# Tuning a minibinder against an L,D-transpeptidase domain

The target is a protein with an L,D-transpeptidase catalytic domain, from an unclassified Armatimonadota bacterium; the sequence may cover just that domain.

Target sequence: MADETRDAIYVDLSNRSRQRLYRQKDGELVQVAICSGSSTNSMRASTRCGGRIHDHPGWFQIIQKDAGHVSTLNPEWRMHYGMRFHKAHFIHATSRSMYRRLGRPASHGCIRLHRTDAQKLYAKSRVGDWVKVY

Its site includes a loop bearing Ser71 and Thr72, the neighbouring Trp77 and Met79, a stretch around His92, His108 and Cys110, and the basic Arg100, Arg101 and Arg112. The binder has 71 residues and three helices.

Starting binder: QLTDEEAMDLIEEVLTSVEAVVESEDAKRLLRKIVAIYKKARAEGDRERRQAYLREALRLSSEFMERPIDQ

Folding the sequences together gives this model.
């Protein structure tokens, strides 16, 4: 993460066996979290940054927050601590069934976190905060 | 190698995340197709047929996430 001095959420998907999210605030590293990005198609750097639809491997901003989204397709489908940063890509808490996958690619475009990490990040983030995906 | 629960979780993630951003009728049609195949998988008792439905739903979900939202 060279040149990463700006306050932002940095999502490093470049190492398929050690995917990590970092939050920097006021020049300090304030959160490190194991994460999982997209597992579909080639996992080249550009496709890891928001999955295969990632044609912008640059900077994003949080555009929407929803602590407990309930799907209109099925009320049992929930997304906890969701923060949308690009198209339909959210940073959000993963379900318990996917905990064993954290750190490796295990989504179709979203950035998955352990629930406690997602809750902490959600509580400290605001719409407009910067997100950088590698 | 994904378990059935993990595959279903991934499909549900895609369906939940994209429903809020789909705008075109073509995108809505694809979303409904994925939902229909997913429902067949959920209702299927035969393991091999269920896994085939899950793989197809995942494949279509991946294609959906590749679409520009406004196209």
């Amino acid at each position: 993460m060279a040149d990463e001095t700006r306050d932002a959420i940095y999502v490093d998907l470049s190492n398929r066996s050690r995917q990590r999210l970092y939050r920097q605030k006021d020049g300090e590293l304030v959160q490190v979290a194991i994460c999982s990005g997209s597992s579909t198609n080639s996992m080249r750097a550009s496709t890891r940054c928001g999955g295969r639809i990632h044609d912008h491997p640059g900077w994003f901003q949080i555009i929407q927050k929803d602590a407990g989204h309930v799907s209109t397709l099925n009320p049992e489908w929930r997304m906890h601590y969701g923060m949308r940063f690009h198209k339909a890509h959210f940073i959000h808490a993963t379900s318990r069934s996917m905990y064993r996958r954290l750190g490796r690619p295990a989504s179709h475009g979203c950035i998955r976190l352990h629930r406690t990490d997602a809750q902490k990040l959600y509580a400290k983030s605001r719409v407009g905060d910067w997100v950088k995906v590698y | 190698q994904l378990t059935d629960e993990e595959a279903m979780d991934l499909i549900e993630e895609v369906l939940t995340s994209v429903e809020a951003v789909v705008e075109s009728e073509d995108a809505k049609r694809l979303l409904r197709k994925i939902v229909a195949i997913y429902k067949k998988a959920r209702a299927e008792g035969d393991r091999e047929r269920r896994q085939a439905y899950l793989r197809e739903a995942l494949r279509l979900s991946s294609e959906f996430m590749e679409r520009p939202i406004d196209q």

Every structure and binding verdict here is a computed prediction, not a measurement. Each variant is compared with the reference, the best design so far. Swaps are always in the binder; three-letter names denote target residues unless marked as the binder's.

## Glutamate 13 to aspartate

Problem: Glutamate 13, in helix 1, hydrogen-bonds to His92, touches Cys110 and salt-bridges Arg112. We want binding at least as good as the reference's. Does aspartate clear that bar?

Solution: Yes, it is predicted to match, so the reference stays. The shorter acid leaves Cys110 but keeps both polar links, which probably matter more.

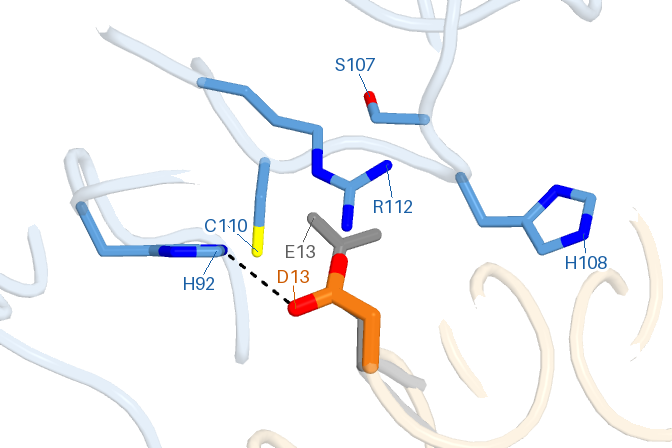
Glutamate 13 to aspartate near His92 and Arg112, with the old side chain gray, the new one orange and target residues blue. Throughout, dashed lines are the polar contacts of just the one model drawn; a bond that most other predictions lack is treated as absent in the text.

## Aspartate 9 to glutamate, leucine 15 to arginine, glutamate 19 to glutamine, arginine 67 to histidine

Problem: In helix 1, aspartate 9 engages Ser95 and Arg112, leucine 15 rests on Trp77, and glutamate 19 hydrogen-bonds to Ser71 and Thr72. Loop arginine 67 grazes Lys87. Is binding gained or reduced with these swaps?

Solution: Predicted binding is sharply reduced, and the reference stays. No reliable bound arrangement emerges, so contacts cannot identify a culprit.

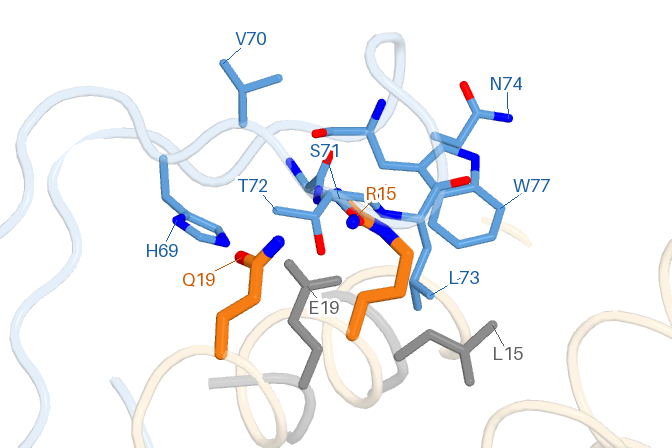
Glutamate 19 to glutamine and leucine 15 to arginine, overlaid on the reference pose near Ser71, Thr72 and Trp77.

## Glutamate 66 to threonine

Problem: Glutamate 66, in helix 3, has no lasting target contact. Claim: threonine makes a better binder. Agree or disagree?

Solution: Disagree; the prediction is about equal, and the swap is dropped. Threonine only brushes Ser38, Thr40, Ser42 and His108, suggesting a peripheral position.

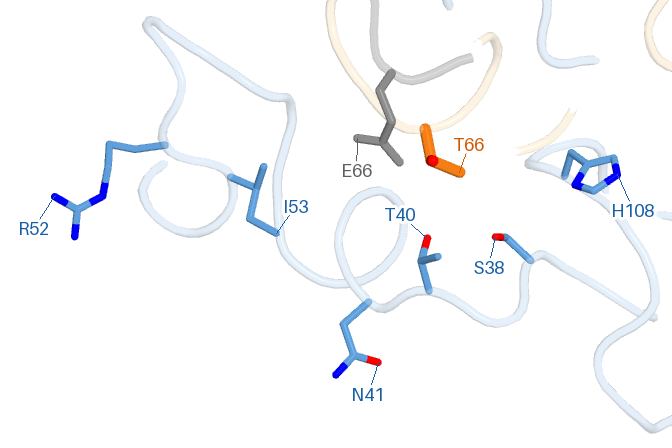
Glutamate 66 to threonine near Ser38, Thr40 and His108.

## Threonine 16 to valine

Problem: Threonine 16, in helix 1, lies against His69, Ser71 and Met79. Assess whether valine damages binding.

Solution: It doesn't; predicted binding improves, making this the new reference. Valine keeps His69 and Met79, reaches Trp77 and Arg78, and gains a backbone hydrogen bond to His69. Replacing a hydroxyl with a methyl preserves the branched shape and probably suits these largely nonpolar surfaces.

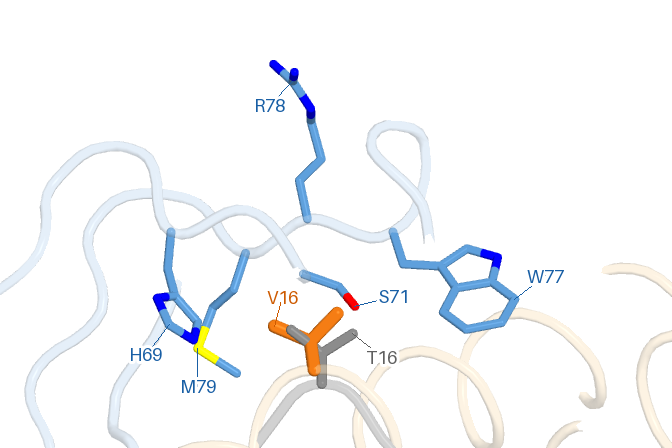
Threonine 16 to valine among His69, Trp77, Arg78 and Met79.

## Leucine 2 to tryptophan, aspartate 9 to serine

Problem: Leucine 2, in the opening loop, touches Arg101. Aspartate 9 hydrogen-bonds to Ser95, touches Met98 and salt-bridges Arg112. Would this variant be preferred over the reference?

Solution: Yes, it is predicted to bind better and becomes the reference. Tryptophan spreads across Ser39, Met98, Arg101 and Ala106, while serine keeps Ser95 and holds Arg112 through hydrogen bonds. Broader packing, a neater polar fit, or both could be responsible.

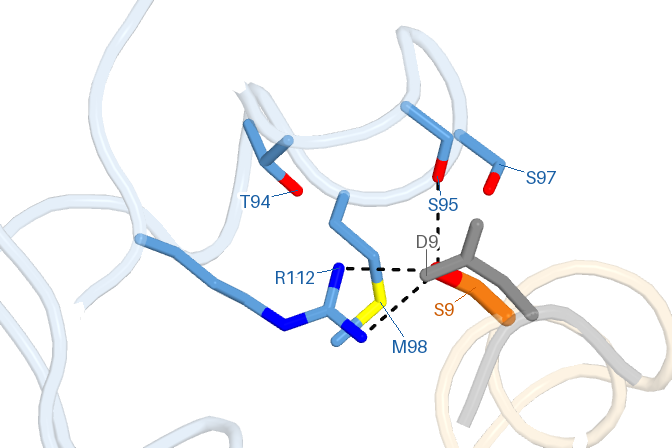
Aspartate 9 to serine near Ser95, Met98 and Arg112.

## Alanine 20 to histidine, aspartate 70 to asparagine

Problem: Neither alanine 20, in helix 1, nor aspartate 70, in the tail, steadily touches the target. Does this variant at least equal the reference?

Solution: Yes, it is predicted to match, but is not adopted. Histidine meets Gln64 and Phe90, and asparagine makes a backbone hydrogen bond to His89. Added contacts need not bring a gain.

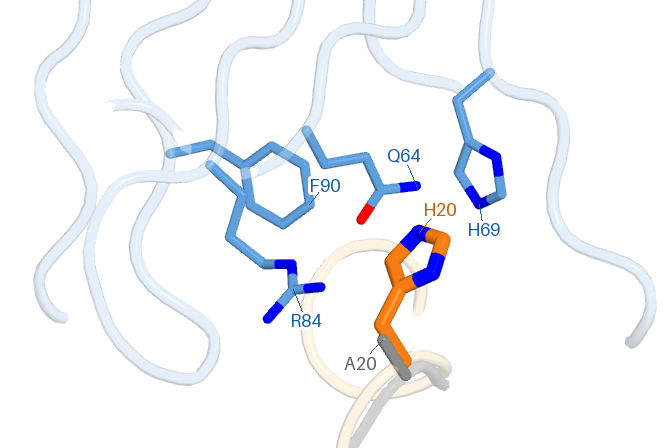
Alanine 20 to histidine near Gln64 and Phe90.

## Glutamate 6 to glycine, lysine 39 to isoleucine

Problem: Glutamate 6, in helix 1, lies on Met98 and salt-bridges Arg100 and Arg101. Lysine 39, in helix 2, skims Trp77. Is binding gained or reduced?

Solution: It is greatly reduced in the prediction, so the reference stands. Neither new residue holds the target, and binder Gln1 and Trp2 lose Arg101. Glycine, which removes the charge and destabilizes helices, is the likelier cause, though it is not tested alone.

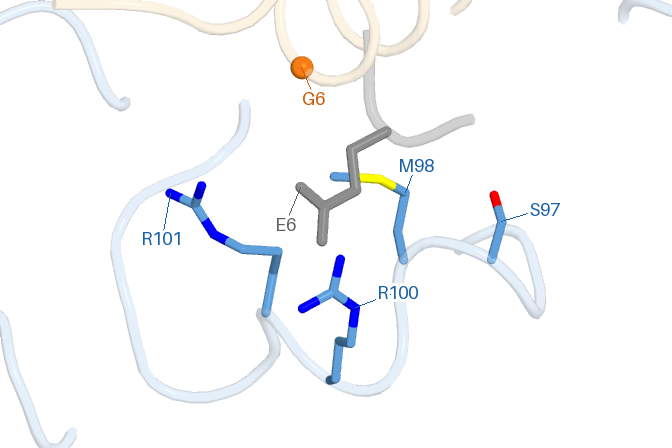
Glutamate 6 to glycine near Met98, Arg100 and Arg101.

## Glutamate 19 to glutamine, tyrosine 38 to methionine

Problem: Glutamate 19 hydrogen-bonds to Ser71 and Thr72, and tyrosine 38, in helix 2, leans on Trp77. Claim: this variant binds better. Agree or disagree?

Solution: Disagree; it is predicted to bind worse and is dropped. Glutamine keeps Thr72 but trades the Ser71 hydrogen bond for His69 and the Val70 backbone, while methionine loses Trp77. The missing aromatic contact or the neutralized hydrogen-bond acceptor could explain it.

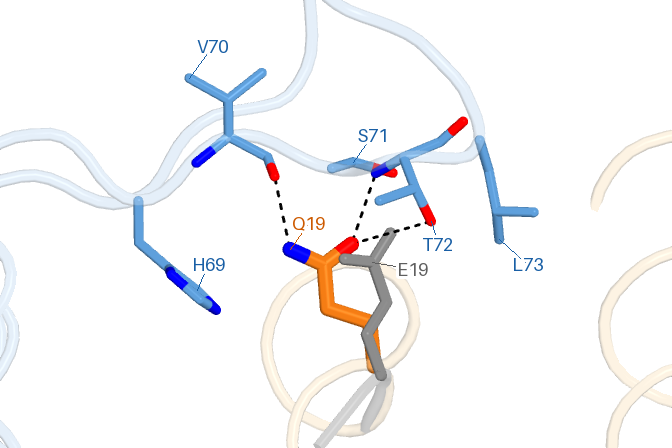
Glutamate 19 to glutamine near His69, Ser71 and Thr72.

## Glutamine 1 to aspartate, tryptophan 2 to leucine, leucine 15 to tryptophan, valine 35 to glutamate

Problem: Glutamine 1 makes a backbone hydrogen bond to Arg101, and tryptophan 2 covers Ser39, Met98, Arg101 and Ala106. Leucine 15 and valine 35, in helix 2, both touch Trp77. Assess whether these swaps damage binding.

Solution: They do; predicted binding suffers badly, and the reference stays. Positions 1 and 2 let go, and glutamate 35 leaves Trp77, although tryptophan 15 meets Leu73 and Trp77. The loose terminus and a charge beside a nonpolar patch may both contribute.

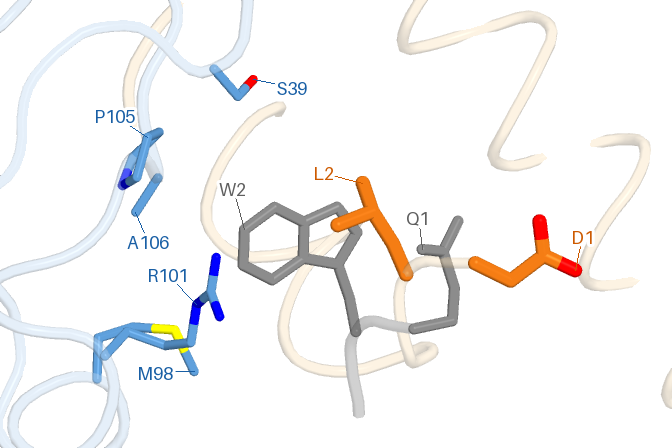
Tryptophan 2 to leucine and glutamine 1 to aspartate near Met98, Arg101 and Ala106.

## Glutamate 6 to lysine, leucine 10 to lysine

Problem: Glutamate 6 pairs with Arg100 and Arg101, while leucine 10, a helical turn along, sits on Met98 and Ser107. Would this variant be preferred?

Solution: No, the reference is predicted to bind better and stays. Lysine 6 puts positive charge beside Arg101, and lysine 10 shifts to Ser39 and His108. Repulsion and lost packing on Met98 are both plausible costs.

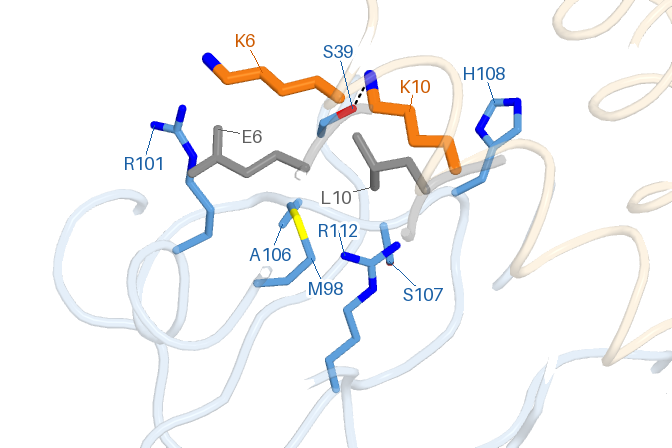
Leucine 10 to lysine and glutamate 6 to lysine near Ser39, Met98, Arg101 and His108.

## Arginine 32 to tyrosine

Problem: Arginine 32, in helix 2, makes no steady target contact. Is the tyrosine variant at least as good as the reference?

Solution: Yes, it is predicted to be level, leaving the reference in place. Tyrosine reaches Leu73, but that contact seems to add little.

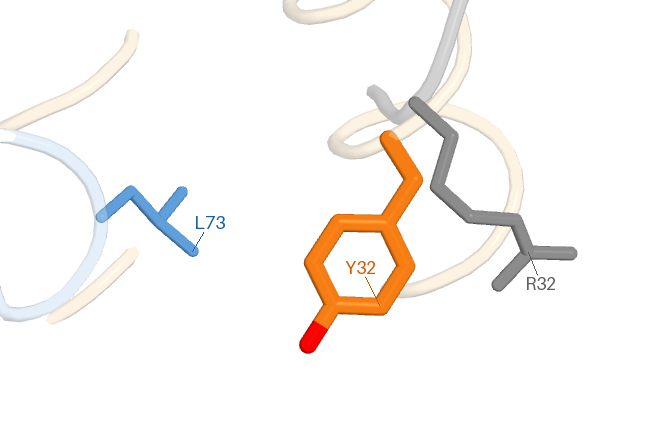
Arginine 32 to tyrosine near Leu73.

## Valine 14 to phenylalanine

Problem: Valine 14, in helix 1, touches His108. Is binding gained or reduced with phenylalanine?

Solution: Neither; the prediction is about the same, and the reference stays. The ring also rests on His108, which gains contact with binder Ser61 but loses a hydrogen bond from binder Ser62. These shifts may cancel.

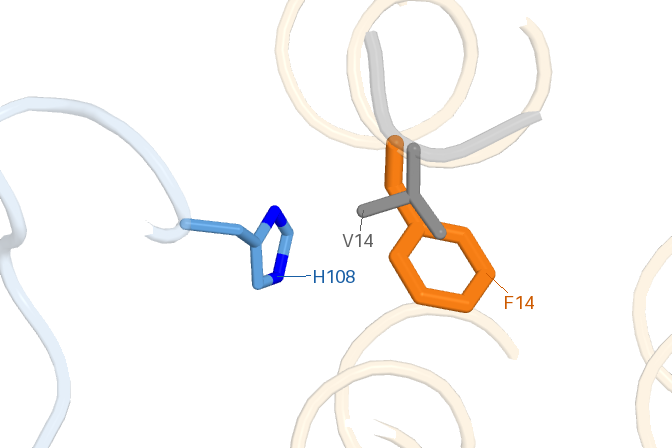
Valine 14 to phenylalanine beside His108.

## Serine 9 to aspartate, methionine 65 to tyrosine

Problem: Serine 9 hydrogen-bonds to Ser95 and Arg112, and methionine 65, in helix 3, touches His108. Claim: this variant beats the reference. Agree or disagree?

Solution: Disagree; predicted binding is worse, so it is dropped. Aspartate restores the Arg112 salt bridge and tyrosine adds Ala88 and His89, but binder Trp2 loses Met98 and binder Glu13 loses its bond to the His108 backbone. That bond first appeared alongside serine 9, hinting that serine fits better, though tyrosine confounds the comparison.

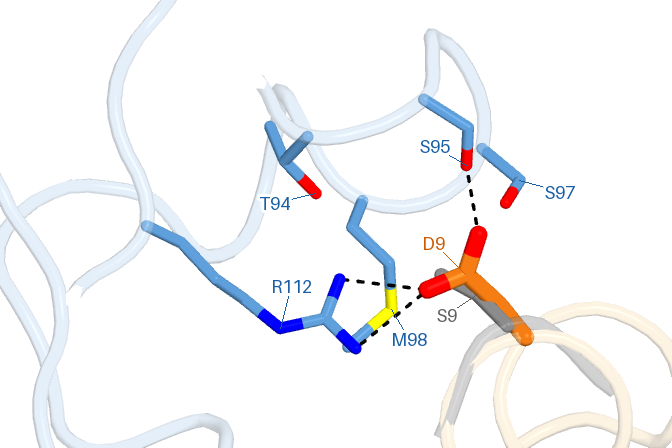
Serine 9 to aspartate near Ser95, Met98 and Arg112.

## Glutamate 6 to lysine, glutamate 12 to proline

Problem: Glutamate 6 salt-bridges Arg100 and Arg101, and glutamate 12, midway along helix 1, lies against Trp77. Assess whether these swaps damage binding.

Solution: They do; predicted binding falls steeply, with no trustworthy pose, and the reference stands. Proline lacks the backbone hydrogen a helix needs, so it probably distorts the main binding helix, compounding the charge reversal.

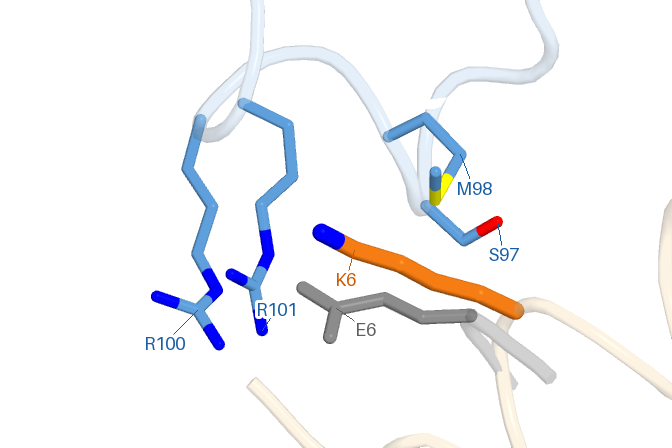
Glutamate 6 to lysine, overlaid on the reference pose near Arg100 and Arg101.

## Valine 14 to phenylalanine, leucine 15 to phenylalanine, arginine 32 to tyrosine, aspartate 70 to asparagine

Problem: Valine 14 touches His108 and leucine 15 touches Trp77; arginine 32 and aspartate 70 have no steady partners. Would this variant be preferred?

Solution: Yes, it is predicted to bind better and becomes the reference. The phenylalanines keep the same partners, tyrosine grazes Leu73, and asparagine brushes Lys87 and His89. Binder Ser61 gains a hydrogen bond to His108, and binder Gln71 a backbone one to Lys87. Only phenylalanine 15 is previously untried, making aromatic packing on Trp77 a tempting explanation, but the swaps may act together.

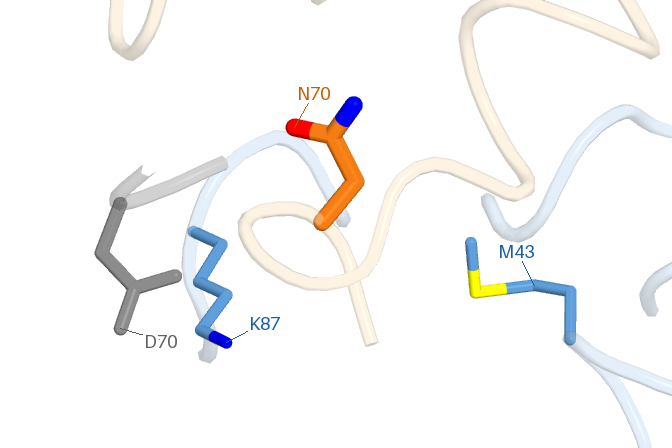
Aspartate 70 to asparagine near Met43 and Lys87, with the earlier binder overlaid on the variant's pose.

## Serine 17 to tyrosine

Problem: Serine 17, in helix 1, sits against Phe90. Does tyrosine bind at least as well?

Solution: No, it is predicted to fall far short and is dropped. Tyrosine touches Met79 and Phe90 and hydrogen-bonds to His92, but binder Glu13 loses the His108 backbone, binder Val16 loses His69, and binder Ala20 loses Arg84. The bulky ring probably nudges the helix out of its seat.

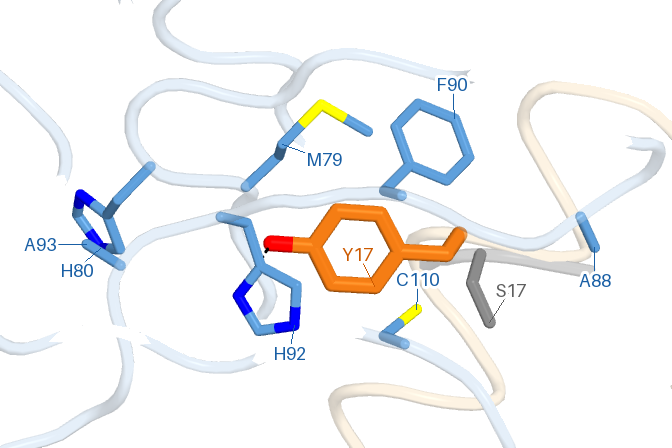
Serine 17 to tyrosine among Met79, Phe90 and His92.

## What this target wants

The best design carries tryptophan 2, serine 9, phenylalanines 14 and 15, valine 16, tyrosine 32 and asparagine 70. It is predicted to bind far better than the start, with a confidently modelled interface.

Final binder: QWTDEEAMSLIEEFFVSVEAVVESEDAKRLLYKIVAIYKKARAEGDRERRQAYLREALRLSSEFMERPINQ

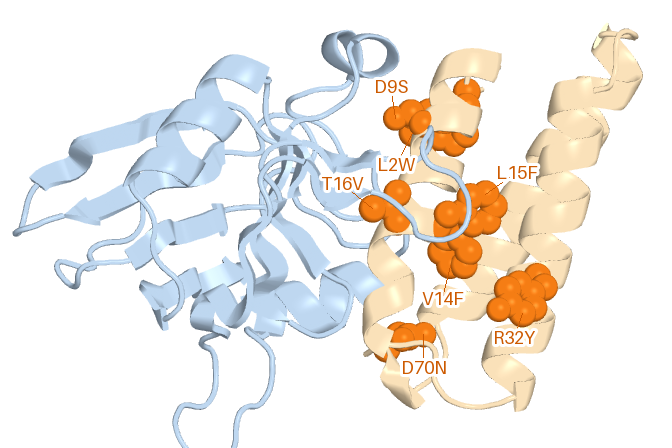
The final complex, with the target pale blue, the binder pale orange and side chains changed from the start as orange spheres.

The predictions favor an unbroken helix 1 carrying most of the interface. They favor an acid at binder position 6 for Arg100 and Arg101, either acid at 13 for His92 and Arg112, nonpolar valine at 16 against Met79, and a small residue at 17 beside Phe90.

Evidence from combined swaps also supports tryptophan at 2 on Arg101, serine at 9, leucine at 10, glutamate at 19 for Ser71 and Thr72, and nonpolar or aromatic side chains at 15, 35 and 38 around Trp77. Binder positions 14, 32 and 66 appear tolerant.

The predictions argue against positive charge facing the arginines, glycine or proline in helix 1, and bulk at 17, however many new contacts it offers.